# An antibody against a Chitinophaga nucleotidyltransferase

The target is a predicted nucleotidyltransferase from Chitinophaga, possibly just one domain of it. The site takes in a helical stretch, the loops beside it and parts of neighbouring strands.

Target sequence: MHTYLTDRLPAIREACLIHRIKTLYVFGSVVDGRFRPGESDIDMWVELKRMRKADQAPTLLQIWLSFQQILACEVDLLPKSAIRGVHFKRYLQLYQVKIFDAEDF

Starting antibody Fv: VH: EVQLLESGGGLVQPGGSLRLSCAASGFTRSNLLEMWVRQAPGKGLEWVSSIIVKGSLTFYADTVKGRFTISRDNSKNTLYLQMNSLRAEDTAVYYCARGNYDLPSYFVYWGQGTLVTVSS VL: QSALTQPASVSGSPGQSITISCTGTSSDVGLDDELSWYQQHPGKAPKLMIYDVSNRASGVSNRFSGSKSGNTASLTISGLQAEDEADYYCSSENEDDKYVFGTGTKVTVL

Backbone model:
């Protein structure tokens, strides 16, 4: 996992607690050595703690804004509901890295 | 405005090679999965190959495995299909397809298709 | 390798409802909750109509509906119109990391 992300993990994890994130994963260039600061996106997917359905989209928007501010780069943030398809699920199974779990706090 | 534009189709002899390209433009969000799907004249749709855009993982139909190679140039936002050892049964219109942010594993966007004809 | 089986053709008169079936035939083609339907007019690329069995894609008329029962999915077109005359394909993924398209159904509007 690229040091650009690991140096900023404390701030990311604090934002996870504020926004009621259950688990947060990263994938793509930040985990496979291809990440280039100032050019690459950071790819993430998130599972939220239980909340009203009406609150989910506003919460995801706030998370996205917070992460882009902390990371100072483009963030591609997927909700758990977008994790579909056997090919993409297989990729995540092999390459994703968990960076936050609310049960560890 | 989003577009997928295939190119590289044409007439080729059996045993020959051809490289298809699919140039994507107008997309502002990252893509997760891209695919090639073909349709022989008068026949149904057949999935050919998939690639995970954010990694190196590739998938192939049994009918093309070992002969076709899917690849991507992320700097050009272009998907490729290298077709080797072509056979008459590979004659088809070849489409590229991709999802969008909300439906990343479904074929939401399609190109216009490029015809590959394998004939002696 | 298993296929998703569809009737070769279905016809109806304007205003009627028709149903297209899509049946899986083995464990590696069992229908899942990610089943989709595509419409294709002659000479055109396919268009996504239904995803996740029953959800309409953006811009798709509410005359199109999908359902699944056991190992058979159905696409229903109500209020049949001339522009619905096209080929229709179901699609599902299998456990062998492959996409599978159905055999295709030609809809004719009489």
């Amino acid at each position: 996992m690229h040091t650009y992300l690991t140096d900023r993990l404390p701030a990311i994890r604090e934002a996870c607690l504020i926004h009621r994130i259950k688990t947060l994963y990263v994938f793509g260039s930040v985990v496979d050595g291809r990440f280039r600061p100032g050019e690459s996106d950071i790819d993430m997917w998130v599972e939220l703690k239980r909340m009203r359905k009406a609150d989910q989209a506003p919460t995801l928007l706030q998370i996205w804004l917070s992460f882009q501010q902390i990371l100072a780069c483009e963030v591609d943030l997927l909700p758990k509901s977008a994790i579909r398809g056997v090919h993409f699920k297989r990729y995540l199974q092999l390459y994703q890295v968990k960076i936050f779990d609310a049960e560890d706090f | 405005e989003v577009q997928l534009l295939e190119s590289g189709g044409g007439l080729v002899q059996p045993g020959g090679s051809l490289r298809l390209s699919c140039a994507a433009s107008g997309f502002t969000r990252s893509n997760l999965l891209e695919m090639w799907v073909r349709q022989a004249p008068g026949k149904g749709l057949e999935w050919v190959s998939s690639i995970i855009v954010k990694g190196s993982l590739t998938f192939y139909a049994d009918t093309v495995k070992g002969r076709f190679t899917i690849s991507r140039d992320n700097s050009k936002n272009t998907l490729y299909l290298q077709m080797n050892s072509l056979r008459a049964e590979d004659t088809a219109v070849y489409y590229c397809a991709r999802g969008n942010y909300d439906l990343p594993s479904y074929f939401v966007y399609w190109g216009q298709g490029t015809l590959v004809t394998v004939s002696s | 390798q298993s296929a998703l089986t569809q009737p070769a053709s279905v016809s109806g008169s304007p205003g009627q409802s028709i149903t297209i079936s899509c049946t899986g035939t083995s464990s590696d083609v069992g229908l899942d909750d990610e089943l989709s339907w595509y419409q294709q007019h002659p000479g055109k690329a396919p268009k996504l109509m239904i995803y996740d069995v029953s959800n309409r894609a953006s811009g798709v008329s509410n005359r199109f509906s999908g359902s699944k029962s056991g190992n058979t999915a159905s696409l229903t077109i109500s209020g049949l119109q001339a522009e619905d005359e096209a080929d229709y394909y179901c699609s599902s993924e299998n456990e062998d990391d492959k996409y599978v398209f159905g055999t295709g159904t030609k809809v004719t509007v009489l």

All the structures and outcomes here are model predictions, and none comes from an experiment. Antibody residues carry H: for the heavy chain or L: for the light, numbered sequentially along each; residues without a prefix are the target's. Each mutant is made from, and compared with, the running best, initially the starting antibody.

## The loop from Arg84 into Val86

H:Leu103 has no steady contact with the target, while L:Glu93 lies against Gly85 and Val86 and hydrogen-bonds to the Val86 backbone. Is changing H:leucine 103 to serine and L:glutamate 93 to aspartate likely to hurt the interaction?

No, it is predicted to help, and both substitutions are kept. The shorter L:Asp93 holds on to Val86. H:Ser103 makes no steady contact, but H:Pro104 now meets Arg84 and Phe88, and H:Ser105 hydrogen-bonds to Arg84. The heavy-chain loop may be settling better, though neither substitution can be credited alone.

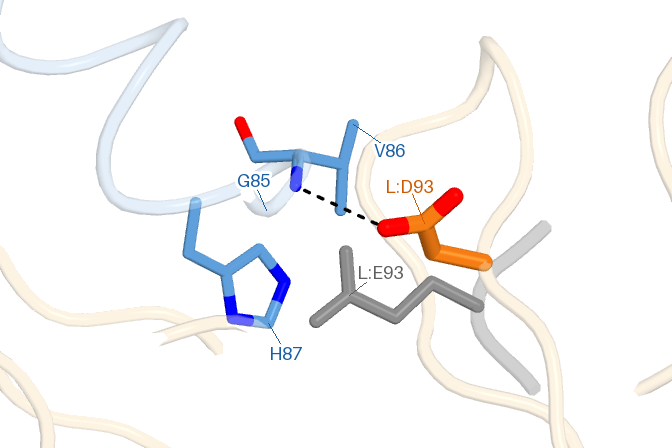
L:glutamate 93 to aspartate beside Gly85, Val86 and His87, with the old side chain gray, the new one orange and the target blue. The close-ups each come from a single predicted structure, whose polar contacts are dashed; the text follows the consensus of the predictions, so the two can differ.

H:Tyr101 grazes Leu78 and L:Asn94 grazes Val86; L:Glu34 touches Arg84, bonds to the Gly85 backbone and pairs with Lys89. Do H:tyrosine 101 to threonine, L:glutamate 34 to isoleucine and L:asparagine 94 to isoleucine make the association less stable?

No, computed stability is about the same, and the running best stands. L:Ile34 keeps only the Arg84 contact, and the heavy chain loses contacts there. L:Asp32 takes over the Lys89 salt bridge, which may compensate.

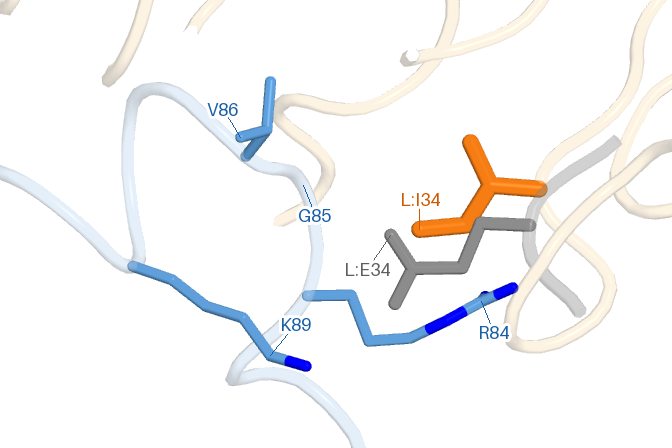
L:glutamate 34 to isoleucine, with Arg84, Gly85, Val86 and Lys89.

L:Asp52 forms a salt bridge with Arg84. What happens to affinity when we change L:aspartate 52 to tyrosine?

Predicted affinity rises, and this mutant becomes the running best. The ring lies against Arg84, although the H:Ser105 hydrogen bond and the L:Glu34 bridge to Lys89 disappear. Arginine offers a broad surface as well as a charge, and covering it may be worth more than an exposed ion pair.

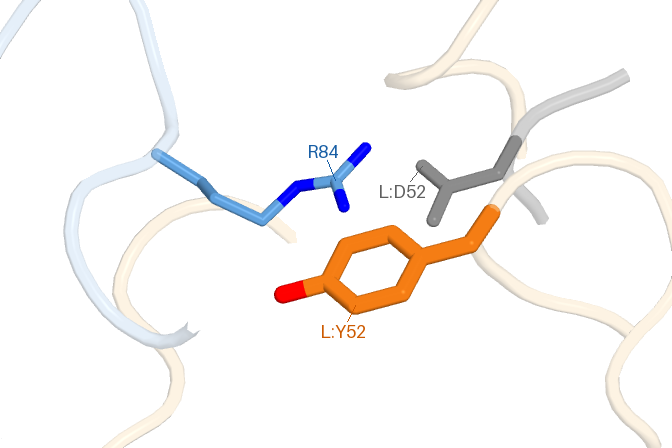
L:aspartate 52 to tyrosine, next to Arg84.

## The helix at His87 and the acidic patch

H:Ile52 sits against His87, Phe88 and Tyr91. How would you rate H:isoleucine 52 to phenylalanine: helpful, harmful or neutral?

The prediction is that it hurts badly. The ring reaches Phe88 and Tyr91 but loses His87, and H:Ser50 stops packing there too. The space probably cannot take something this large.

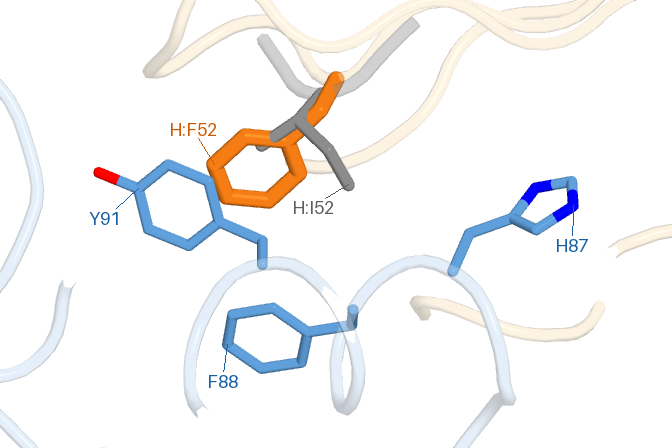
H:isoleucine 52 to phenylalanine among His87, Phe88 and Tyr91.

H:Lys54 pairs with Asp41, Asp43 and Asp76, touches Phe27 and bonds through its backbone to Arg34. H:Phe59 rests on His87 and Arg90, and L:Tyr52 on Arg84. Do H:lysine 54 to asparagine, H:phenylalanine 59 to tyrosine and L:tyrosine 52 to alanine make the antibody less effective?

Yes, it is expected to bind far less well, and it can no longer be placed reliably on the target. Removing the positive charge from an acidic cluster is a plausible cause, but the other substitutions may share the blame.

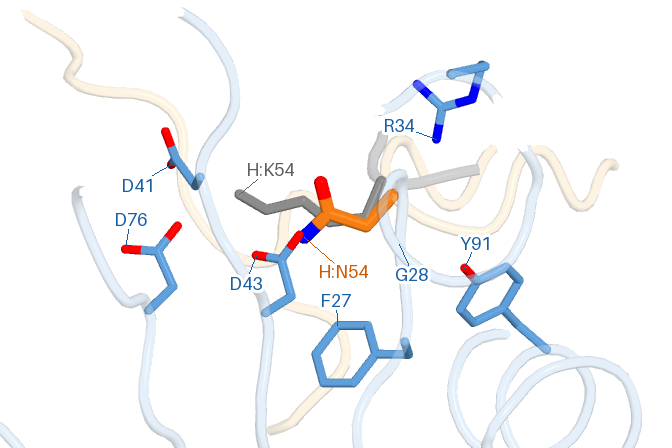
H:lysine 54 to asparagine, laid onto the earlier pose, near Asp41, Asp43 and Asp76.

L:Glu95 only brushes Arg90, and L:Lys98 brushes Val86 and His87. How do L:glutamate 95 to glycine and L:lysine 98 to valine affect recognition?

Modelled recognition suffers, so we drop them. Both positions remain marginal, while H:Ser50 and H:Ser105 lose packing. The contacts explain little; glycine may loosen the loop.

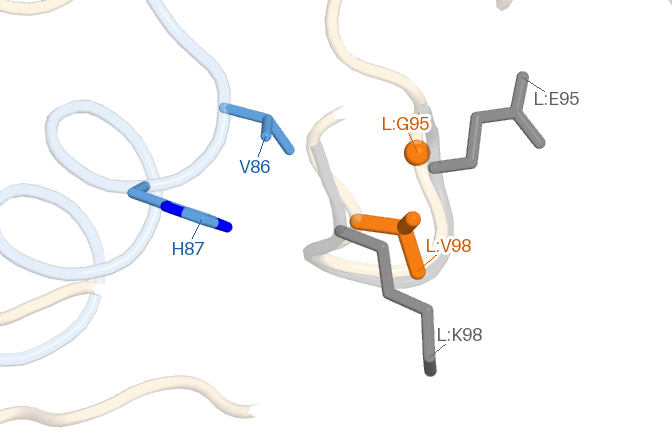
L:lysine 98 to valine and L:glutamate 95 to glycine, with Val86 and His87.

H:Ser50 hydrogen-bonds to His87, beside H:Ile52 and its three aromatic partners. Are H:serine 50 to tyrosine and H:isoleucine 52 to proline likely to hurt?

Yes, severely, according to the prediction, which finds no convincing arrangement for the complex. Tyrosine could crowd His87 and proline could distort the antibody's strand; this mutant cannot separate the two.

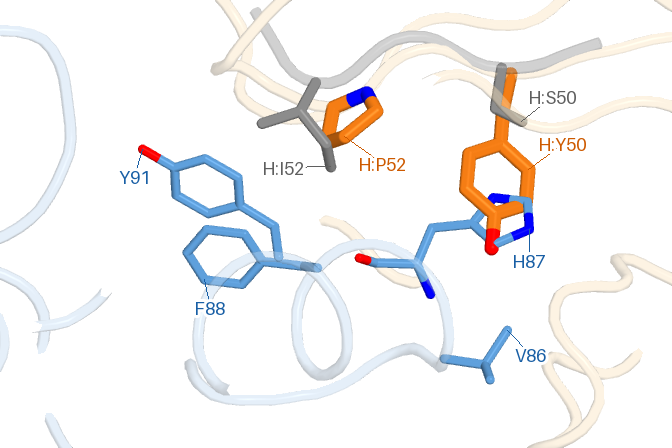
H:isoleucine 52 to proline and H:serine 50 to tyrosine, laid onto the earlier pose, near His87, Phe88 and Tyr91.

## The stretch from Arg84 to Tyr91

H:Leu57 covers Arg90 and Tyr91. Does H:leucine 57 to glycine make the association less stable?

Yes, computed stability drops sharply. Glycine hardly reaches Tyr91, and H:Ile52 slips off His87. The leucine seems both to bury this face of the helix and to support its neighbour.

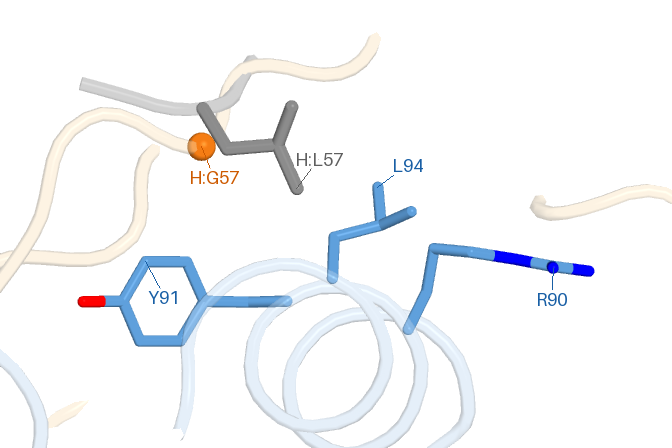
H:leucine 57 to glycine, facing Arg90, Tyr91 and Leu94.

H:Ser105 rests against Arg84. What does H:serine 105 to tyrosine do to affinity?

Predicted affinity falls steeply. Yet the tyrosine touches Arg84, Gly85 and Phe88 and bonds to the Arg84 backbone. Meanwhile H:Pro104 loses Phe88, so the ring may win its contacts by displacing a better arrangement.

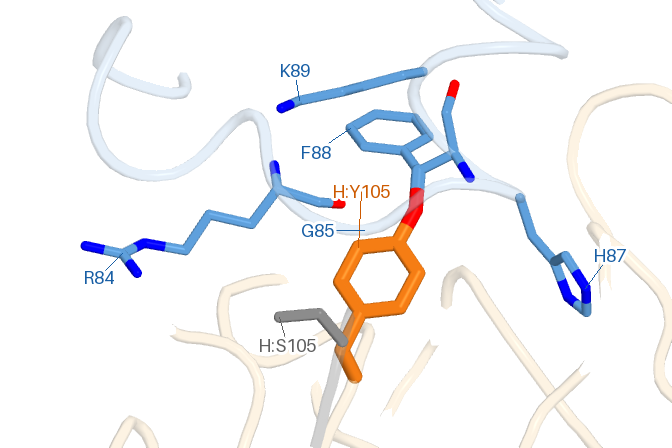
H:serine 105 to tyrosine, with Arg84, Gly85 and Phe88.

L:Asp97 pairs with Arg90, and its backbone bonds to His87. Does L:aspartate 97 to leucine help, hurt or do neither?

It helps in the model, and we carry it forward. Leucine preserves the backbone bond and packs against Val86 and Arg90. As at Arg84, covering the surface around an arginine appears to outweigh a salt bridge.

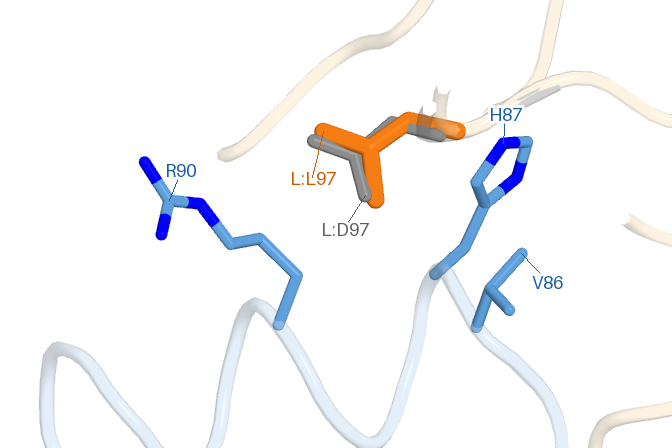
L:aspartate 97 to leucine beside Val86, His87 and Arg90.

In this running best, H:Ile52 touches His87 and Tyr91. Does H:isoleucine 52 to valine make the antibody less effective?

No, it is predicted to bind about equally well, and isoleucine stays. Valine meets both residues and Phe88 too, suggesting that a compact, branched hydrocarbon is enough.

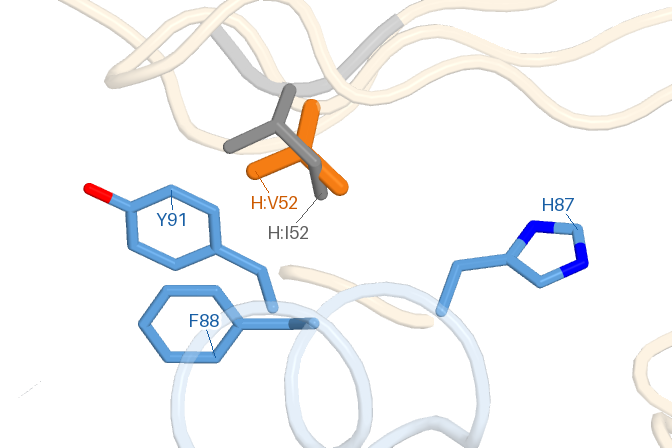
H:isoleucine 52 to valine among His87, Phe88 and Tyr91.

Take that same isoleucine, along with L:Tyr52 on Arg84. What do H:isoleucine 52 to aspartate and L:tyrosine 52 to aspartate do to recognition?

Modelled recognition suffers greatly, leaving no trustworthy binding position. Earlier designs docked with L:Asp52, so suspicion falls mainly on burying the heavy chain's new charge among aromatic rings.

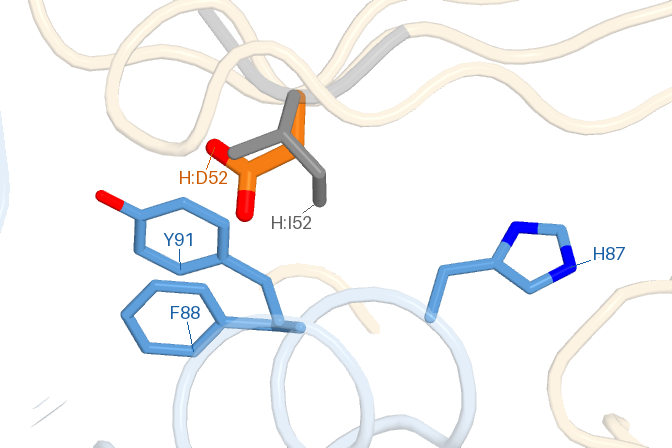
H:isoleucine 52 to aspartate, laid onto the earlier pose, with His87, Phe88 and Tyr91.

## From Phe27 and Leu78 across to Val86

H:Leu32 touches Leu78 and Phe88, H:Ser50 hydrogen-bonds to His87, and L:Leu31 has no steady partner. Are H:leucine 32 to tyrosine, H:serine 50 to isoleucine and L:leucine 31 to phenylalanine likely to hurt?

No, together they are predicted to help, giving a new running best. H:Tyr32 adds Phe27 to its partners, H:Ile50 packs against His87, and L:Phe31 reaches Val86. Nearby, H:Ser30 bonds to Asp76 and H:Leu33 shifts from His87 to Phe88. Better nonpolar coverage is a likely reason, though we cannot apportion it.

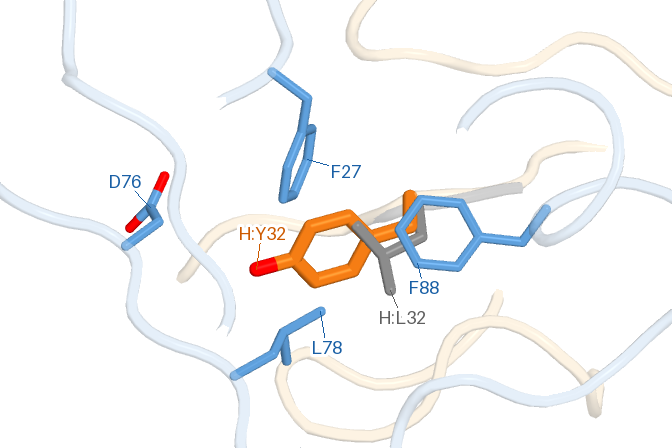
H:leucine 32 to tyrosine, with Phe27, Asp76, Leu78 and Phe88.

H:Asp102 skims Leu78 and Ala82. Does H:aspartate 102 to tyrosine destabilise the association?

Yes, the computed association is less stable. The ring gains no firm contact. H:Tyr32 picks up Asp43, but both it and H:Leu33 leave Phe88, so the added bulk may disturb their packing.

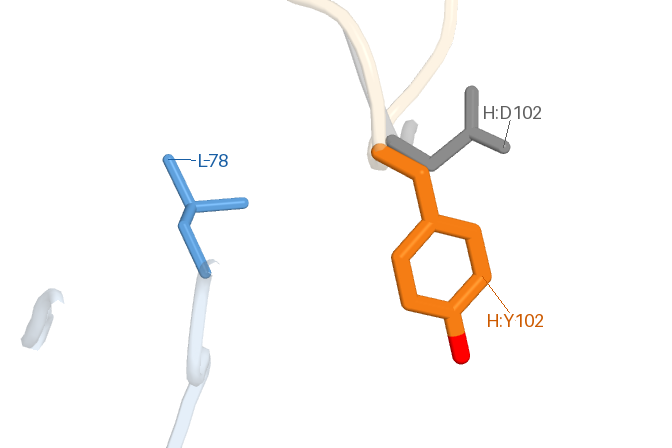
H:aspartate 102 to tyrosine, near Leu78.

H:Lys54 pairs with Asp43 and Asp76; H:Gly55 lightly touches Asp32, Arg34 and Tyr91; L:Asp32 grazes Val86. What happens to affinity with H:lysine 54 to leucine, H:glycine 55 to isoleucine and L:aspartate 32 to tyrosine?

Expected affinity plunges, and the docking becomes uncertain. Both mutants lacking this lysine fare very poorly, which suggests its charge matters, but neither isolates it. Replacing glycine may also strain the turn.

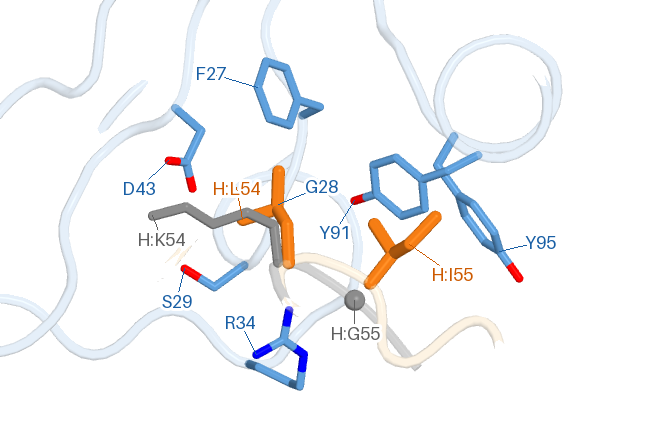
H:lysine 54 to leucine and H:glycine 55 to isoleucine, laid onto the earlier pose, near Phe27, Arg34, Asp43 and Tyr91.

L:Tyr99 lies against His87. Is L:tyrosine 99 to histidine helpful, harmful or neutral?

It is predicted to be neutral, and tyrosine stays. The smaller ring scarcely meets His87, while H:Arg29 gains a salt bridge to Asp76. Either the lost contact matters little or the gain offsets it.

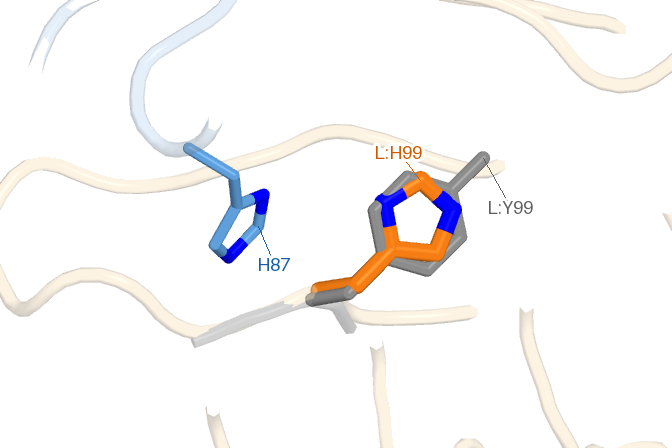
L:tyrosine 99 to histidine, beside His87.

L:Asp32 grazes Val86, while L:Glu34 touches Arg84 and Gly85 and pairs with the arginine. Do L:aspartate 32 to glycine and L:glutamate 34 to aspartate make the antibody less effective?

No, modelled binding is about the same, and the running best is unchanged. Glycine gives up only a faint contact, and L:Asp34 trades the salt bridge for a bond to the Gly85 backbone, apparently an even exchange.

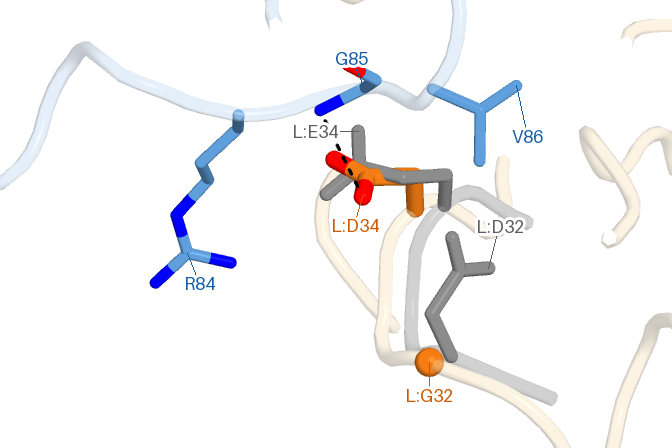
L:glutamate 34 to aspartate and L:aspartate 32 to glycine, with Arg84, Gly85 and Val86.

## The whole interface

The best design overall carries H:Tyr32, H:Ile50, H:Ser103, L:Phe31, L:Tyr52, L:Asp93 and L:Leu97. It is predicted to bind far better than the starting antibody, with a confidently modelled interface.

Final sequence: VH: EVQLLESGGGLVQPGGSLRLSCAASGFTRSNYLEMWVRQAPGKGLEWVSIIIVKGSLTFYADTVKGRFTISRDNSKNTLYLQMNSLRAEDTAVYYCARGNYDSPSYFVYWGQGTLVTVSS VL: QSALTQPASVSGSPGQSITISCTGTSSDVGFDDELSWYQQHPGKAPKLMIYYVSNRASGVSNRFSGSKSGNTASLTISGLQAEDEADYYCSSDNEDLKYVFGTGTKVTVL

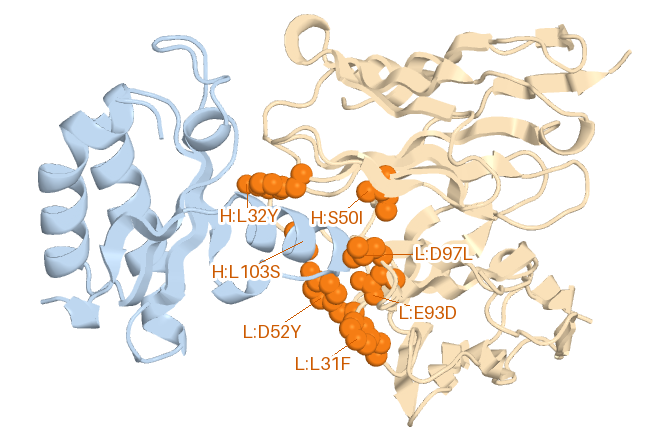
The final complex, with the target pale blue, the antibody pale orange and side chains that differ from the start as orange spheres.

So what does this target want? The predictions favor nonpolar cover over Val86, His87, Phe88, Arg90 and Tyr91: isoleucine or valine at H:52, and leucine at H:57 and L:97. At Arg84 they prefer tyrosine to aspartate at L:52. They favor H:Tyr32, H:Ile50 and L:Phe31 as a group, and support keeping H:Lys54 against Asp43 and Asp76, although that evidence comes from combined substitutions.

They argue against large rings at H:52, H:102 and H:105, against stripping the side chain from H:57, and probably against charge or proline at H:52. L:34 and L:99 look more forgiving. On this surface, the predictions favor side chains that add cover without unsettling their neighbours around His87 and Phe88.